Q: The target is a bacterial ferritin-like domain-containing protein: MSTPENLEDIYIDELADNWSANDQMRKAVKEMAKVAGDDTLRKRLEKASEGIEKHTETIKSLLEELGEDEPEHCKGMEGLVKEAHKHAIDADIEDSDVRDVVIITQYQRMCHYGLAGLGSAKAFAEALGMDDHAQKLDEIVAQIYDADQNMTDLAERSVNLRAKEAESEDEDEDEDA

The starting design is a 67-residue minibinder: SVDEDRRVMRRLLRRLIRLMRNHASFEAVKKAVRALAREARENIEDKDMQKAFIRRLIEMKREYRAQ

The two are predicted to dock like this:
């Protein structure tokens, strides 16, 4: 990114960065869905990938109104995606409940990266007097926040507990031998 | 009015063309298109004309880059 000269430059640069971040996250989330063991987790990841695509189309439309039509490569999300591949996808994890815990952890890190970026973009739009932009970004932020909270609930009420019980089953199995 | 909107568009377009004829860097053209898009949003009343004009500015920017 070139050096910003004003708040509008910062706003445009943030949107362009988040376009790239969303494209990278969408692909990573889709890949994690393929290896998810829990059916609810898988379906939510698939839905999240679709939602990210819709969010990205909105971001593109906002950029077009600002005179910009290209993303800016997001190194931050690149790092998060590499971690997700390493820990959730490529790791030789035998227990699917354990893998699902890792998947949720990586997914929520990416969500919060997006919340920071798009929440900042919304605040920039408000300061620039672009109320229609701010409203659209607020809706995206709310949807990401809701998806993240629903994933916390799944982790706390189901997936984490099953992963804990998997260790207990291994101990009982050895004892019965 | 339509006539006022057309006068705004001609004025903004001339500024971009002048910049390009003066062999400005792509970064200067990119920044100019951002500024011109802002002026279009503020001064072109017809929203369909405004969107089409901003798309034209973006197209000109991309063509300039490709040279």
């Amino acid at each position: 990114m070139s050096t910003p000269e004003n708040l509008e430059d910062i706003y445009i640069d943030e949107l362009a960065d988040n376009w790239s971040a969303n494209d990278q996250m969408r692909k990573a989330v889709k890949e994690m869905a393929k290896v998810a063991g829990d059916d609810t987790l898988r379906k939510r990841l698939e839905k999240a990938s679709e939602g990210i695509e819709k969010h990205t189309e909105t971001i593109k439309s906002l950029l077009e109104e600002l005179g910009e039509d290209e993303p800016e490569h997001c190194k931050g999300m690149e790092g998060l995606v590499k971690e997700a591949h390493k820990h959730a996808i490529d790791a030789d994890i035998e227990d699917s409940d354990v893998r699902d815990v890792v998947i949720i952890t990586q997914y929520q890190r990416m969500c919060h990266y997006g919340l920071a970026g798009l929440g900042s973009a919304k605040a920039f739009a408000e300061a620039l007097g672009m109320d229609d932009h701010a409203q659209k970004l607020d809706e995206i932020v709310a949807q990401i926040y809701d998806a993240d909270q629903n994933m916390t609930d799944l982790a706390e009420r189901s997936v984490n507990l099953r992963a804990k019980e998997a260790e207990s089953e291994d101990e009982d199995e050895d004892e019965d031998a | 009015s339509v006539d006022e909107d057309r006068r705004v568009m001609r004025r903004l377009l001339r500024r971009l063309i002048r910049l390009m004829r003066n062999h400005a860097s792509f970064e200067a053209v990119k920044k100019a298109v951002r500024a011109l898009a802002r002026e279009a949003r503020e001064n072109i009343e017809d929203k369909d004309m405004q969107k089409a004009f901003i798309r034209r500015l973006i197209e000109m920017k991309r063509e300039y880059r490709a040279q």

Where do they meet?

A: Binder helices 2 and 3 face an acidic patch that includes target E8, D9, D13 and the stretch from E64 to E70, where a helix runs into a loop. All structures and outcomes here are computed predictions, not measurements.

Q: In the first round, does K31R+I58L leave the target bound more firmly than the starting design does?

A: Yes, more firmly, by prediction. On helix 2, binder R31 keeps the lysine's salt bridge to target D9 and adds one to E5. On helix 3, L58 lies against target E64, G67 and D69, as isoleucine does, and also reaches E68, though binder K61 loses its hydrogen bond to the target G67 backbone. Either edit could be responsible, and both enter the working design.

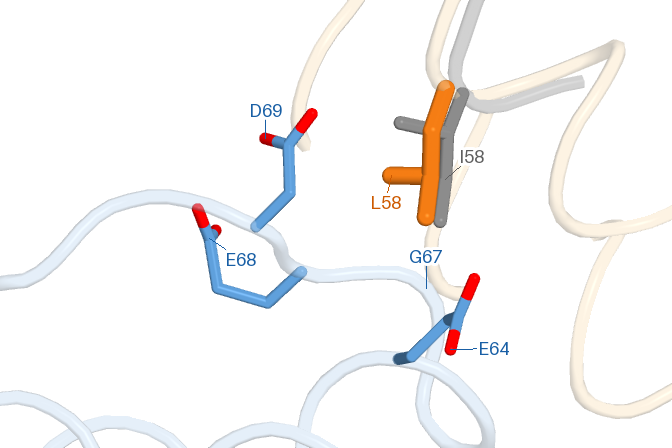
I58L is shown beside target E64, G67, E68 and D69, with the old side chain gray, the new one orange and target residues blue. In every panel, a dashed line is a polar contact in that particular model; the text goes by what most predictions agree on, which may be fewer bonds.

Q: Does I54Y improve complementarity at the interface?

A: No, predicted binding worsens sharply. Binder I54, on helix 3, only grazes target E64, E65 and G67. Tyrosine presses against E64 and E65, while binder R41 loses contact with target L66, so the ring may crowd its surroundings.

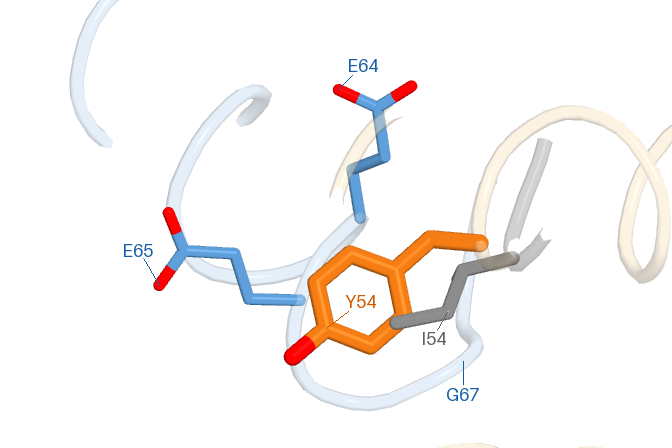
I54Y is shown with target E64, E65 and G67.

Q: What is the expected effect of I54H+R62N?

A: It is expected to diminish binding greatly. These helix 3 edits replace the lightly touching I54 and the arginine that pairs with target D69. The variant cannot be placed reliably on the target, so no new contacts explain the loss.

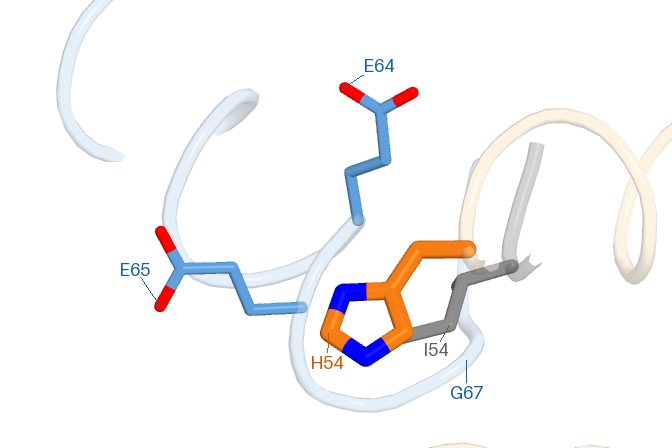
I54H is shown near target E64, E65 and G67.

Q: Would F53A count as an affinity-maturing edit?

A: Yes, it matures predicted affinity and joins the working design. Neither side chain at this helix 3 position makes lasting contact with the target, but neighboring I54 now rests against target E65. Removing the ring may let the helix settle differently.

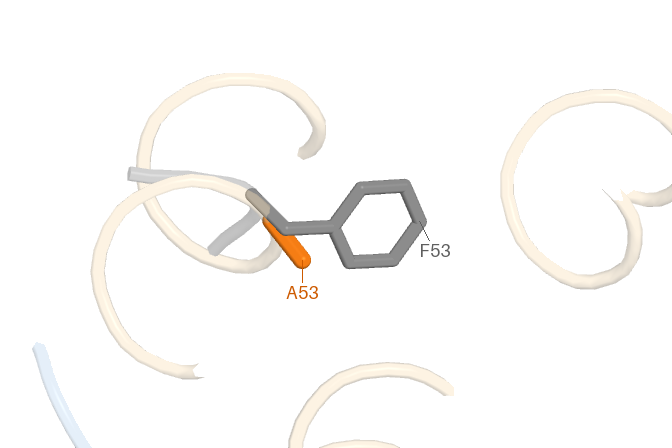
F53A is shown with no target residue near enough to draw.

Q: Would E27L+L58A hurt the binder's grip?

A: Yes, it would greatly weaken modelled binding. Binder position 27, on helix 2, just brushes target S2 either way. A58 keeps only D69 of leucine's target contacts. Binder R62 gains contact with target E70, but R34 loses its bridge to target E68, and R41 leaves target L66 and M130. Lost bulk at 58 seems the likelier cause, though it is not isolated.

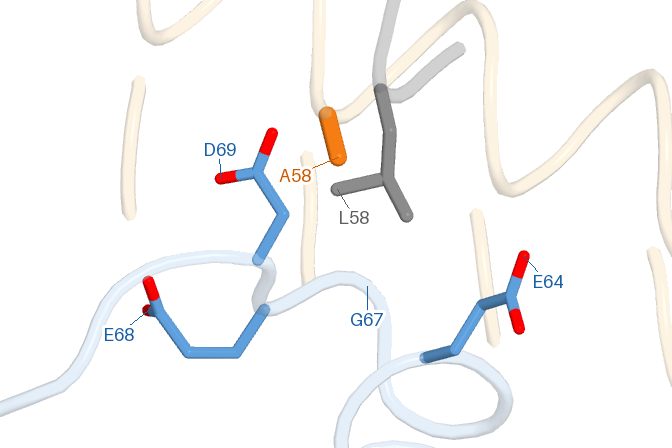
L58A is shown against target E64, G67, E68 and D69.

Q: What does R38Y+R62N do to target engagement?

A: Weaker engagement is predicted. On helix 2, binder R38 forms a salt bridge with target E8, which tyrosine hardly reaches. N62 trades a salt bridge with target D69 for a hydrogen bond, and binder K61 loses its bridge to target E68. Shedding positive charge probably costs attraction to this acidic surface.

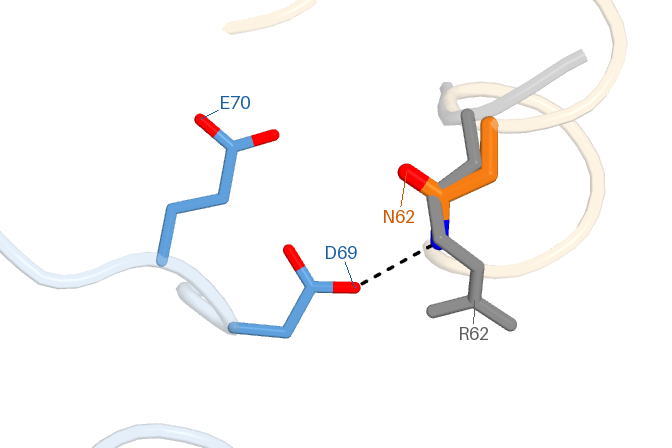
R62N is shown with target D69 and E70.

Q: Is the target held more firmly with A37W?

A: No, far less firmly, in the prediction. Binder A37, on helix 2, sits at the edge of contact with target E65, L66 and G67. The tryptophan variant has no dependable bound arrangement, so lack of room for the ring is only an inference.

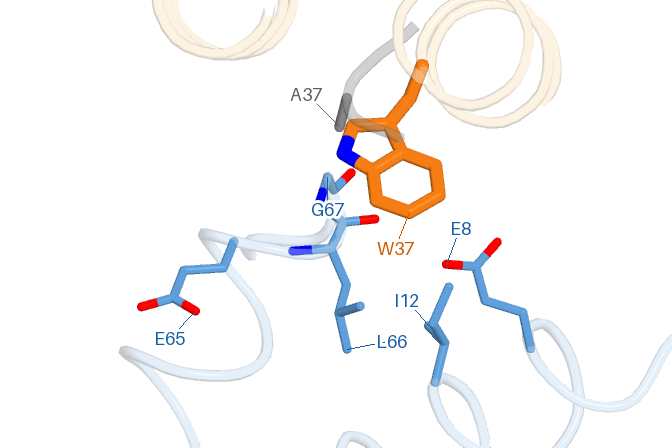
A37W is shown among target E8, I12, E65, L66 and G67.

Q: Does R41L give a better fit to the target?

A: No, computed binding becomes much worse. Binder R41, on helix 2, pairs with target E8, hydrogen-bonds to the E65 backbone and lies against L66 and M130. Leucine touches only E65, and binder R34 also loses its bridge to target D13. The site seems to need arginine's reach and charged tip.

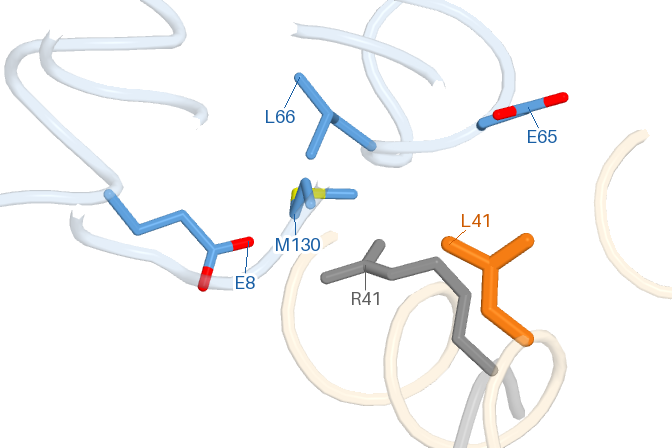
R41L is shown with target E8, E65, L66 and M130.

Q: What effect should I expect from E27Q+R38L?

A: It is expected to diminish binding. Binder Q27 skims target S2, as glutamate does. L38 touches target E8 but cannot form arginine's salt bridge. Binder R41 also loses its hold on target L66 and the E65 backbone. Both uncharged replacements at 38 accompany losses, suggesting that charge matters there, though neither comes alone.

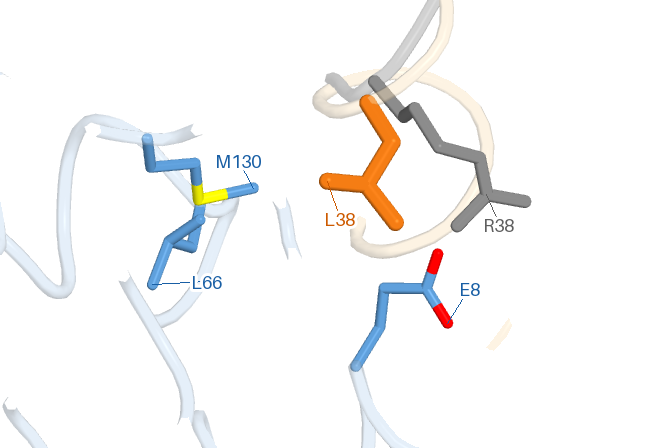
R38L is shown near target E8, L66 and M130.

Q: Would M20I+F26Y mature affinity?

A: Yes, predicted affinity rises, and the working design takes both edits. Binder position 20, on helix 1, has no stable target contact before or after. F26, on helix 2, has none either, but tyrosine leans on target E70 and hydrogen-bonds to it, while binder K30 gains a salt bridge there. The added hydroxyl is a plausible cause, although M20I may contribute.

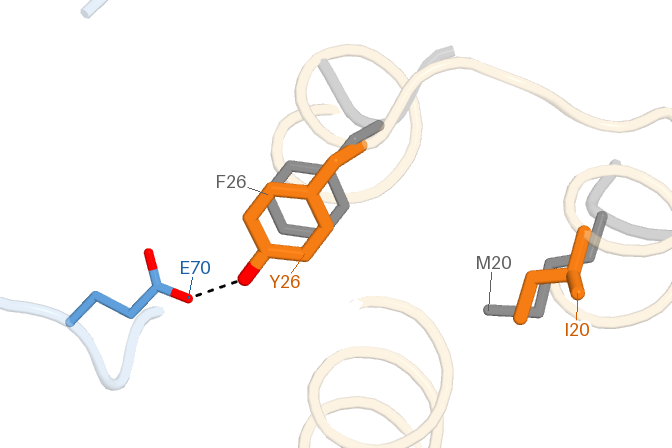
F26Y and M20I are shown with target E70.

Q: Would R31H+K61E loosen the grip?

A: Yes, predicted binding would weaken severely. In the working design, binder R31 engages target S2, E5 and D9, while K61, on helix 3, bridges to target E68, D69 and E70. The variant's placement is uncertain, but glutamate facing that acidic loop would probably be repelled.

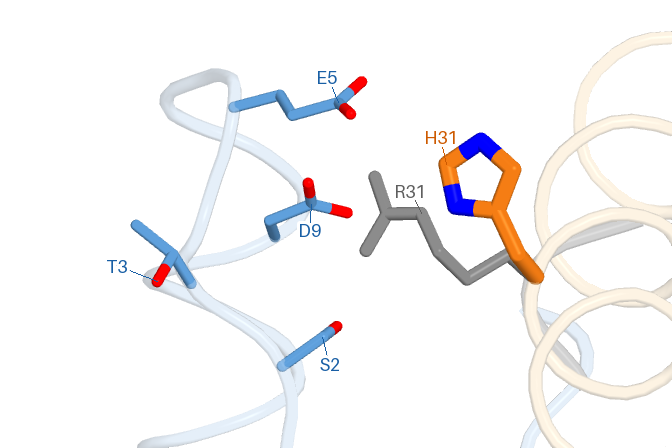
R31H is overlaid on the working design's pose beside target S2, T3, E5 and D9.

Q: What is the predicted consequence of K30Y+R34E?

A: Probably much weaker engagement. On helix 2, binder K30 pairs with target E70, and R34 bridges to target D9, D13 and E68 while resting on I12. No trustworthy pose emerges for the variant. Reversing a charge among those carboxylates is a likely problem, but the edits cannot be separated.

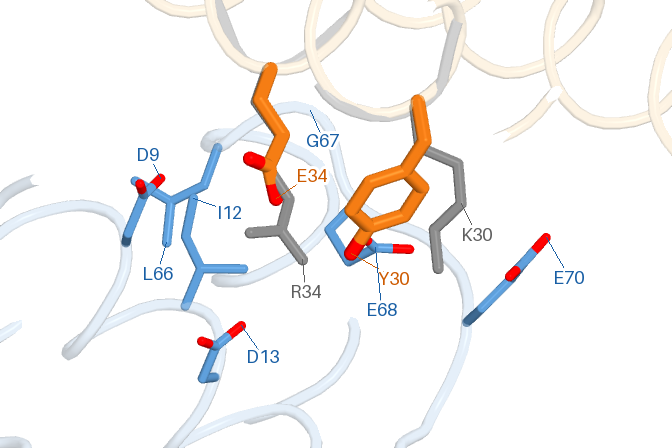
R34E and K30Y are overlaid on the working design's pose near target D9, I12, D13, E68 and E70.

Q: Does R31I+R34Q bind the target more firmly than the working design?

A: No, less firmly, as modelled. Binder I31 gives up the bridges to target E5 and D9 and scarcely reaches S2. Q34 loses arginine's salt bridges but still touches target I12 and hydrogen-bonds to E68, which may cushion the loss.

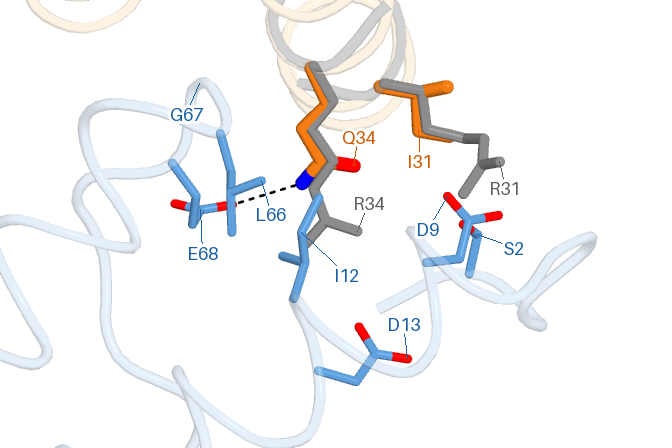
R34Q and R31I are shown with target S2, D9, I12, D13 and E68.

Q: Does R31Y+R41F improve complementarity?

A: No, predicted binding worsens greatly. Binder Y31 retains contact only with target S2, and F41 only with target M130. The arginines' bridges to target E5, D9 and E8 disappear, and aromatic packing apparently cannot replace them.

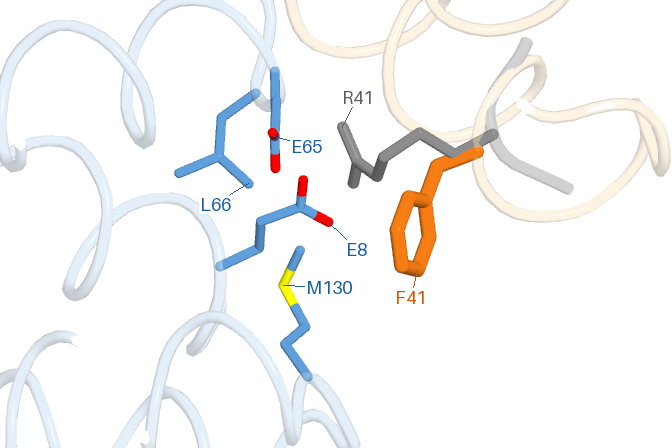
R41F is shown beside target E8, E65, L66 and M130.

Q: How is R55M+L58F expected to affect binding?

A: A large drop is expected. On helix 3, binder M55 touches target E64 without arginine's salt bridge. F58 meets the same target residues as leucine, yet binder R31 loses its bridge to target E5 and R41 its contact with target M130. Lost charge, a ring that shifts the binder, or both could be responsible.

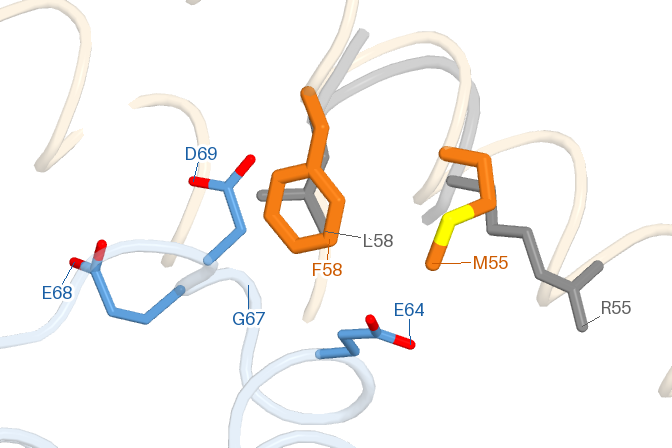
L58F and R55M are shown with target E64, G67, E68 and D69.

Q: Which design is best overall?

A: The one carrying M20I+F26Y+K31R+F53A+I58L, which has a confidently modelled interface and is predicted to bind far better than the start: SVDEDRRVMRRLLRRLIRLIRNHASYEAVKRAVRALAREARENIEDKDMQKAAIRRLLEMKREYRAQ

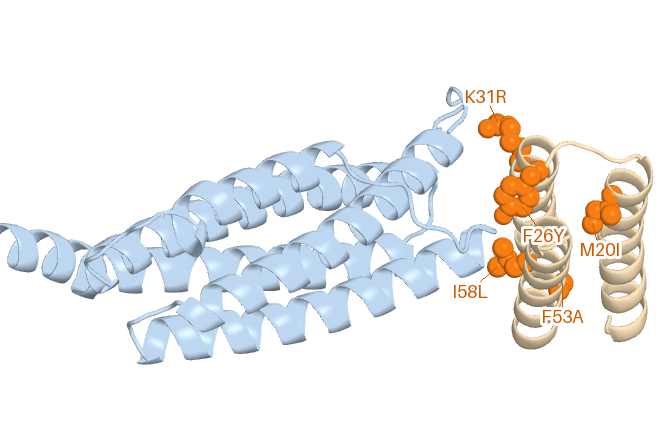
The final complex is shown with the target pale blue, the binder pale orange and side chains that differ from the start as orange spheres.

Q: What does this target want from a binder?

A: The predictions favor long, positively charged side chains across its acidic patch. On helix 2, binder R31 pairs with target E5 and D9, R34 with target D9, D13 and E68, and R38 and R41 with target E8. R41 has the clearest support, since replacing it alone is very costly. Binder K30, R55, K61, R62 and R65 cover target E64 and the E68 to E70 loop.

Among those charges, the predictions favor medium aliphatic side chains at binder 54 and 58, alanine at 37 and 53, and, alongside I20, a tyrosine at 26 that hydrogen-bonds to target E70. They disfavor large rings at 37 and 54 and, judging mostly from paired edits, shrinking or enlarging L58 and neutralizing or reversing the interface's positive charges.